An antibody Fv against a molybdopterin synthase sulfur carrier subunit

An aspartate on a helix of the target met the starting antibody in three ways: through a salt bridge, a backbone hydrogen bond and packing against aromatic rings. The target was the molybdopterin synthase sulfur carrier subunit from Rhodothermales. None of these binders was made or assayed, so all structures and binding effects are predictions.

Target sequence: MTVRVLLFDVLRREVGASEVTAEVPDGGTGADLLDQLAEAHAPVARHRPVVRLAVNRRYVPAETPLADGDEVALITPVSGG

Starting Fv: VH: QVQLQESGPGLVKPSETLSLTCTVSGFSVIAYRWHWVRQAPGKGLEWLGVIFNGTEPYYNTPFTSRLTISVDTSKNQFSLKLSSVTAADTAVYYCAREFMGAFDHWGQGTLVTVSS VL: EIVLTQSPDFQSVTPKEKVTITCRASQSIRSALHWYQQKPDQSPKLLIKHASTLHSGIPSRFSGSGSGTDFTLTINSLEAEDAATYYCQQYLSLPWTFGQGTKLEIK

This is the structural model for those sequences.
Amino acid sequence: MTVRVLLFDVLRREVGASEVTAEVPDGGTGADLLDQLAEAHAPVARHRPVVRLAVNRRYVPAETPLADGDEVALITPVSGG
Amino acid sequence: QVQLQESGPGLVKPSETLSLTCTVSGFSVIAYRWHWVRQAPGKGLEWLGVIFNGTEPYYNTPFTSRLTISVDTSKNQFSLKLSSVTAADTAVYYCAREFMGAFDHWGQGTLVTVSS
Amino acid sequence: EIVLTQSPDFQSVTPKEKVTITCRASQSIRSALHWYQQKPDQSPKLLIKHASTLHSGIPSRFSGSGSGTDFTLTINSLEAEDAATYYCQQYLSLPWTFGQGTKLEIK
């Protein structure tokens, strides 16, 4: 399945895009999505320990299964400024 | 250019602790989940456990009381300790990277023999 | 724990023939199954991902199929270098498990 991935703040700036797409196998989880994104985008790999997932505007654990059509946002902590 | 390399003593006495380290190059140890898998001589593959940096490891049921998996971010390594070993723990030990549920990179394996 | 049972345990095979190996799961794992090849004294090598997706660099004579509980690895036109032990692995739920292995030997 193809998933739309929204990027904000440091991830948006460092990846250079506000949205990317990713292929996740049927039954794949947020962790599987992050594996693919970390390999494809060095900024995602660097920030991965602090990245949180929001699926359809709700924070979820990384092990959460994804469904076709889900909107996934990668959220990082904001530090000052 | 990506490599995983197991290291540690190849001979361990019964009742002592088996200790192995996987050195990771080409990937950051903090960016993925890392696994240990073993294979007794002439036998099949046995999954031992998984770690993601900063989280509690998950251990296969038979090993929950004896197995410790940990990450050393400064050395880009992760490690295995298995306490109270017996001859049944003699095996080739592999470290592996999980990528989307699959083990796409493996170390070359290291034989550990448990013997007096 | 999800048990994977492979069949056959051993098979003596002739080059150029089609070979089929099966893996049956004790409960549905949807398509959450990988296949590995292991040659003597080597680490396992990923062949097939997600039941049917060929891993990068693997020859097209290998294919995978199935979903639910019944899965098949097929080698179309076997080559001598395909003599190895093959393992299925489920990744639907922890603890992850492997099948017991299927050893292929050349006649």

Residues are numbered sequentially along each chain, without an antibody numbering scheme. Binder residues carry the label VH or VL. On the target, that aspartate, Asp35, shared an acidic helical face with Asp32 and Glu39, while Ala45, Arg46, Arg48 and Pro49 formed a second helical patch. Each step altered the template, meaning the best design so far, and was judged against it.

Step 1. Replacing VH Tyr32 with Ala was predicted to destabilize the complex greatly. This CDR-H1 tyrosine had rested against target Asp35 and Ala38 and hydrogen bonded to the backbone of Glu39. With alanine, no reliable binding geometry emerged, probably because a methyl group could not cover the same stretch of helix. The template kept tyrosine.

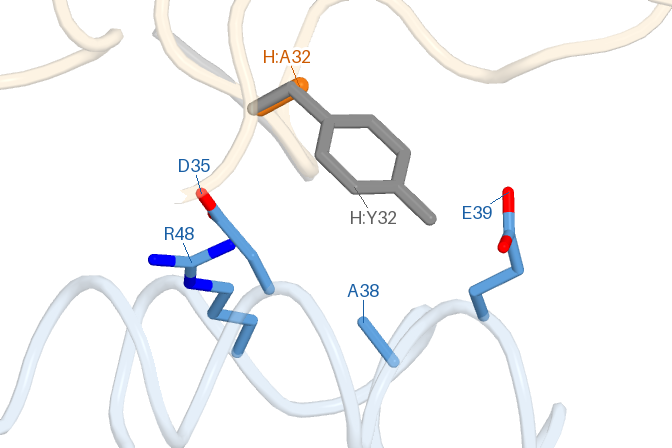
VH Tyr32 to Ala, overlaid on the template's pose, with the old side chain gray, the new one orange and target Asp35, Ala38, Glu39 and Arg48 blue. Only one of the repeated predictions is pictured each time, with dashes for its possible hydrogen bonds; the text goes by what most predictions agree on, which may be fewer bonds.

Step 2. VH Ala31 to Ser was expected to give a much weaker binder. The CDR-H1 alanine had touched target Ala45 and made a backbone hydrogen bond to Arg48, whereas the variant could not be placed with confidence. A hydroxyl may have been costly to bury at this small nonpolar contact, and alanine stayed.

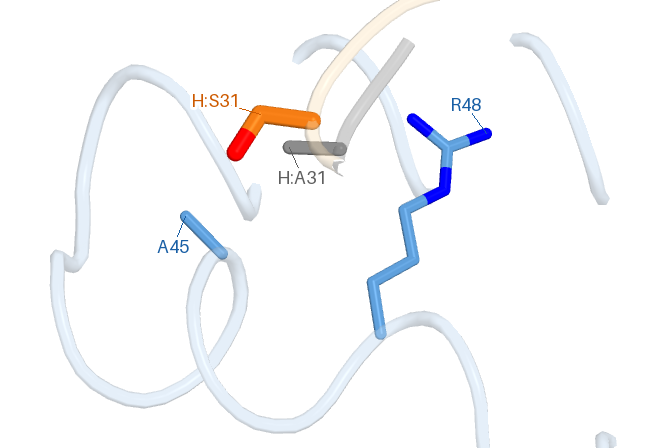
VH Ala31 to Ser, overlaid on the template's pose beside target Ala45 and Arg48.

Step 3. With VL His50 changed to Leu, the Fv was expected to be a weaker binder. Histidine, in CDR-L2, had lain against Pro25 in a target loop, but the leucine variant's placement was uncertain. A flat ring may suit the face of proline better than a branched chain does. Histidine was retained.

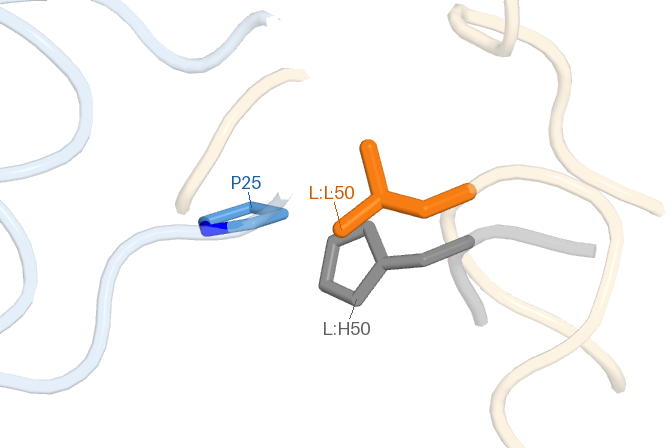
VL His50 to Leu, with target Pro25.

Step 4. VH Phe99 to Gln was predicted to destabilize the complex severely. From CDR-H3, the phenyl ring had spanned target Asp35, Gln36 and Glu39, and without it the Fv found no dependable orientation. Even polar residues offer methylene groups for packing, which a ring presumably covered better than a flexible amide. The replacement was dropped.

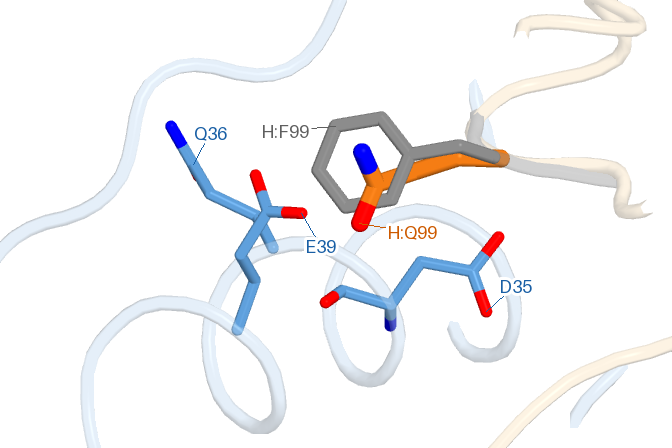
VH Phe99 to Gln, superimposed on the template's pose with target Asp35, Gln36 and Glu39.

Step 5. A far weaker binder was expected from VH Glu98 to Tyr. This CDR-H3 glutamate had sat near the like charges of target Asp32 and Asp35, so removing its charge might have seemed helpful. Yet no convincing complex was modelled. The contacts did not explain the loss, and glutamate remained.

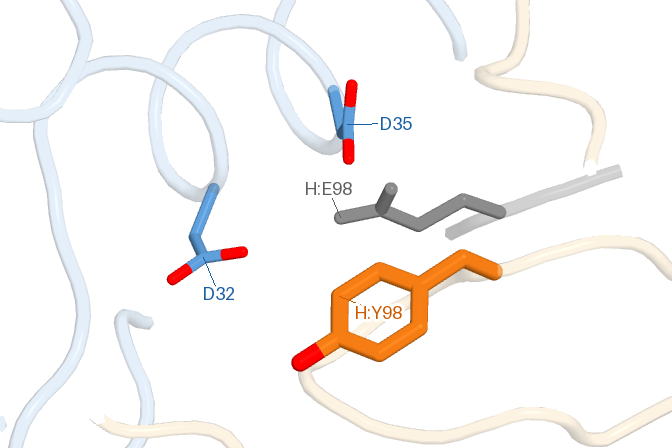
VH Glu98 to Tyr, with target Asp32 and Asp35.

Step 6. Changing VH Arg97 to Tyr was predicted to destabilize the complex sharply. Arginine, at the base of CDR-H3, had formed a salt bridge with target Glu39. The variant lacked a well-defined binding mode, plausibly because neutral tyrosine could not supply that charge pairing. The template was unchanged.

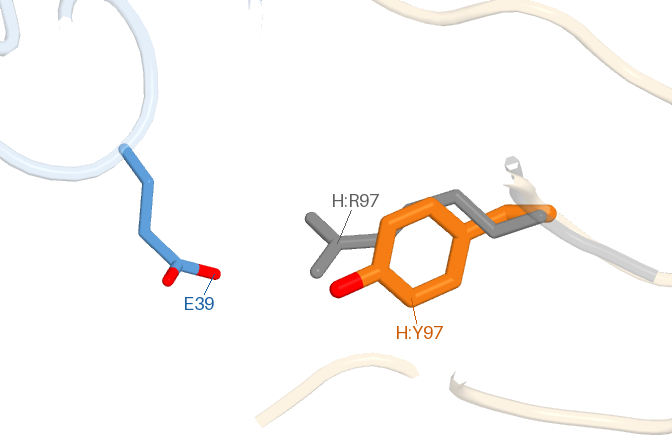
VH Arg97 to Tyr, overlaid on the template's pose beside target Glu39.

Step 7. The variant carrying VL Tyr91 to Leu was expected to be a much weaker binder. This CDR-L3 tyrosine had made no persistent contact with the target, yet its replacement left the Fv's position unresolved. Direct contacts offered no explanation, although the ring may have supported neighbouring loops. Tyrosine was kept.

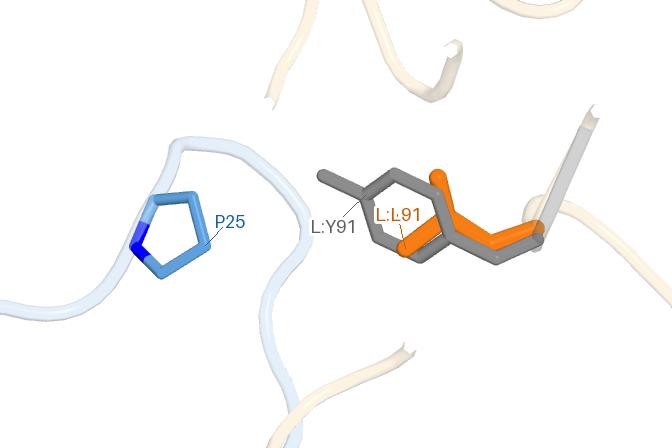
VL Tyr91 to Leu, superimposed on the template's pose with target Pro25.

Step 8. Replacing VH Tyr32 with Phe was predicted to stabilize the complex. The ring still lay against target Asp35 and Ala38, and packing against Glu39 took the place of the hydrogen bond to its backbone. Together with step 1, this suggested that the ring mattered and the hydroxyl was dispensable. The variant became the template.

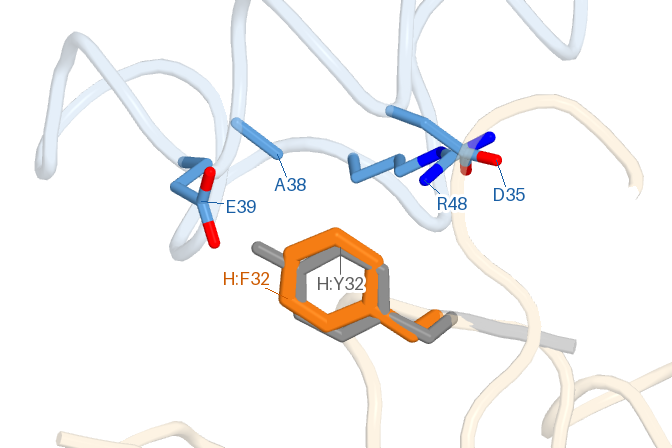
VH Tyr32 to Phe, with target Asp35, Ala38, Glu39 and Arg48.

Step 9. VH Phe32 to Leu and VH Glu98 to Arg together were predicted to destabilize the complex greatly. The ring covering target Asp35, Ala38 and Glu39 was removed, the charge near Asp32 and Asp35 was reversed, and no reliable geometry resulted. Lost packing or a poorly accommodated arginine could have outweighed any electrostatic gain, but the effects were not separable. Neither replacement was kept.

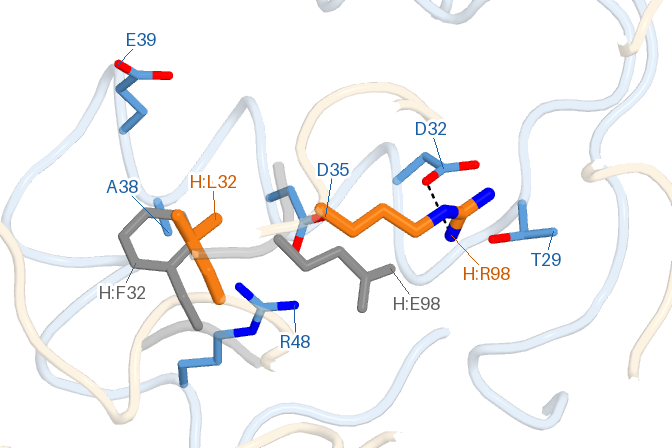
VH Phe32 to Leu and VH Glu98 to Arg, with target residues including Asp32, Asp35, Ala38 and Glu39.

Step 10. VH Phe52 to Tyr was expected to yield a weaker binder. The CDR-H2 phenylalanine had pressed against target Arg48, whereas tyrosine only grazed Arg48 and Pro49. The added hydroxyl may have shifted the ring away from close packing, and phenylalanine stayed.

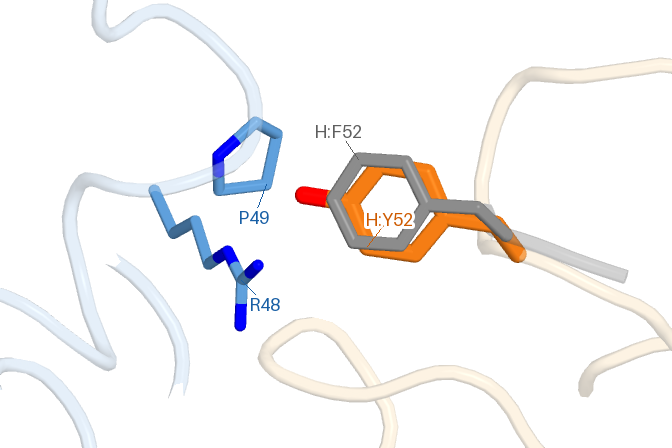
VH Phe52 to Tyr, with target Arg48 and Pro49.

Step 11. Combining VH Ala31 to Ser with VH Phe99 to Tyr was predicted to destabilize the complex severely. Alanine had met target Ala45 and Arg48, and phenylalanine had covered Asp35, Gln36 and Glu39, but the variant could not be positioned reliably. Serine alone had been very damaging in step 2, so the effect of tyrosine remained unknown. Both were discarded.

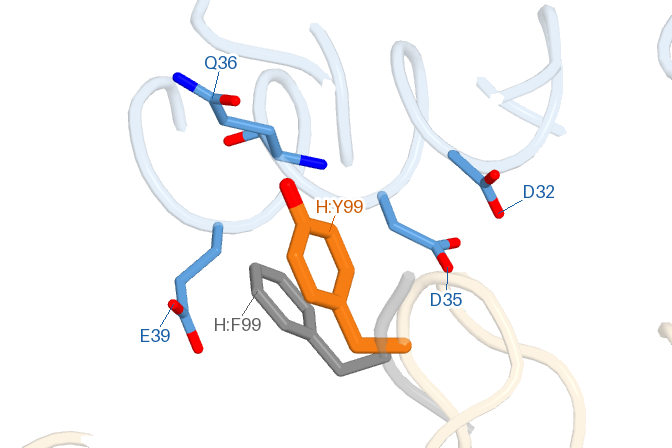
VH Phe99 to Tyr, overlaid on the template's pose with target Asp32, Asp35, Gln36 and Glu39.

Step 12. With VH Asn53 changed to Val, the Fv was expected to be a stronger binder. The CDR-H2 asparagine had had no lasting partner on the target. Valine settled against target Pro49, and neighbouring VH Phe52 now reached that proline too. A small hydrophobic cluster around its ring probably accounted for the gain, and valine entered the template.

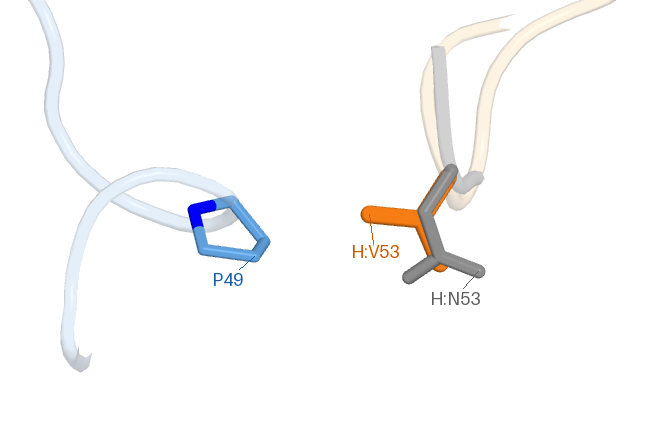
VH Asn53 to Val, with target Pro49.

Step 13. VH Ala31 to Trp was predicted to destabilize the complex greatly. Where alanine had fitted against target Ala45 and Arg48, the large indole gave no trustworthy arrangement. Since serine had also fared badly, the position appeared to tolerate little added bulk or polarity. Alanine was again retained.

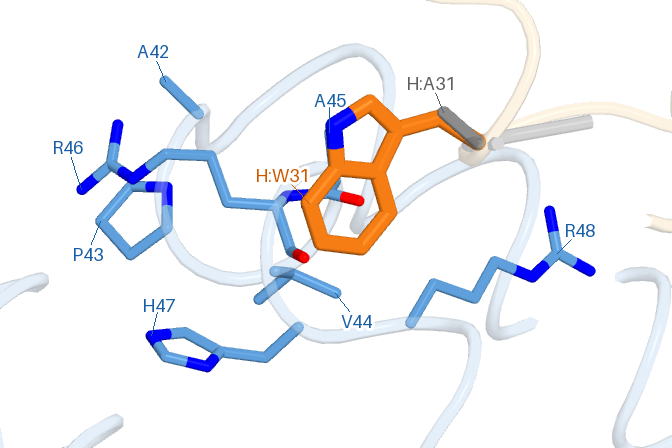
VH Ala31 to Trp, superimposed on the template's pose with target Ala42 through Arg48.

Step 14. Replacing VH Phe52 with Thr was expected to produce a far weaker binder. Phenylalanine had covered target Arg48 and Pro49, while threonine maintained no contact. The short side chain presumably could not reach a surface that even tyrosine had brushed. The template kept its ring.

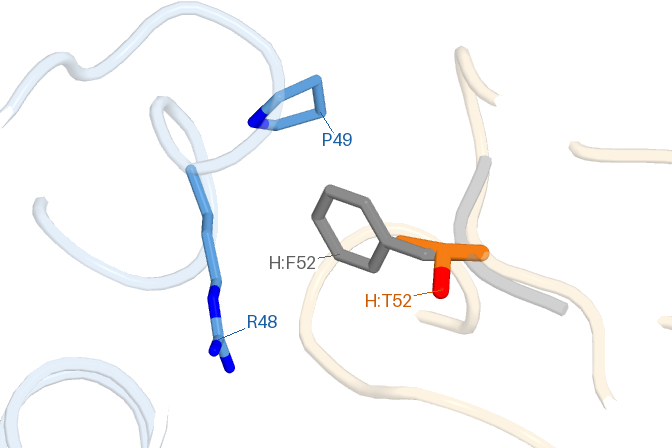
VH Phe52 to Thr, with target Arg48 and Pro49.

Step 15. VH Phe27 to Leu and VH Gly101 to Lys together were predicted to stabilize the complex. In CDR-H1, packing against target Glu39 dwindled to a glancing touch. In CDR-H3, where glycine had scarcely reached target Asp32, lysine lay against it, formed a salt bridge with it and hydrogen bonded to Thr29. Charge complementarity was a plausible cause, although neither replacement was tried alone. Both were carried forward.

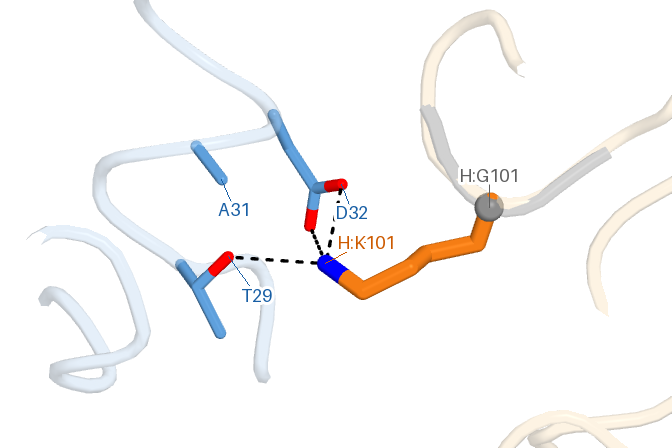
VH Gly101 to Lys, with target Thr29, Ala31 and Asp32.

Step 16. A stronger binder was expected from VH Ser28 to Ile. The CDR-H1 serine had not consistently engaged the target, whereas isoleucine rested on target Ala45 and Arg46. The added nonpolar contact apparently outweighed the accompanying loss of packing between VH Phe32 and target Glu39. Isoleucine joined the template.

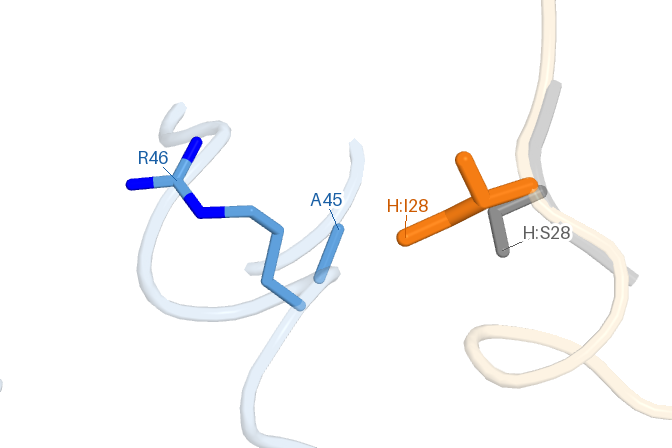
VH Ser28 to Ile, with target Ala45 and Arg46.

The best design came from step 16 and was expected to be a far stronger binder than the starting Fv, with a confidently modelled interface. It carried VH Leu27, Ile28, Phe32, Val53 and Lys101, with VL unchanged.

Final Fv: VH: QVQLQESGPGLVKPSETLSLTCTVSGLIVIAFRWHWVRQAPGKGLEWLGVIFVGTEPYYNTPFTSRLTISVDTSKNQFSLKLSSVTAADTAVYYCAREFMKAFDHWGQGTLVTVSS VL: EIVLTQSPDFQSVTPKEKVTITCRASQSIRSALHWYQQKPDQSPKLLIKHASTLHSGIPSRFSGSGSGTDFTLTINSLEAEDAATYYCQQYLSLPWTFGQGTKLEIK

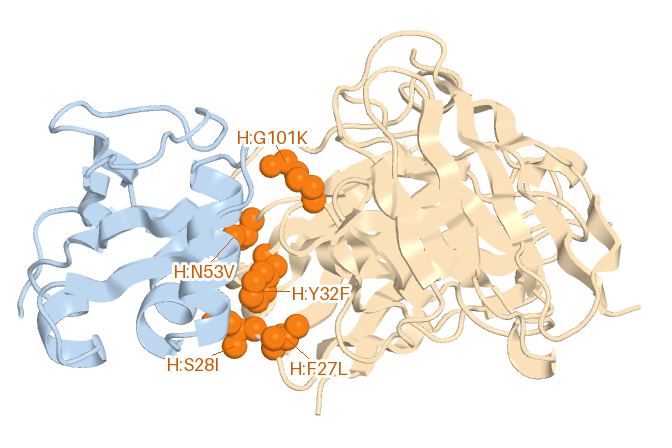
The whole final complex, with the target pale blue, the binder pale orange and side chains that differ from the start as orange spheres.

On the target's acidic helix, the predictions favored phenyl rings flanked by positive charges. VH Phe32 covered target Asp35 and Ala38, and VH Phe99 covered Asp35, Gln36 and Glu39. VH Arg97 paired with target Glu39, while VH Lys101 paired with Asp32 and, in the final model, Glu63. VH Met100, which was never varied, made a backbone hydrogen bond to target Asp35 and joined the ring of VL His50 against Pro25.

On the patch from target Ala45 to Pro49, they favored nonpolar side chains of fitting size: isoleucine at VH 28 alongside the unvaried VH Ile30, a small alanine at VH 31, phenylalanine at VH 52 and valine at VH 53. They disfavored enlarging VH Ala31, adding a hydroxyl to VH Phe52, giving up VH Arg97, and removing the rings at VH 32, 52 and 99 or VL 50. They also favored keeping VH Glu98 and VL Tyr91 over the replacements tried, although neither showed an attractive contact with the target.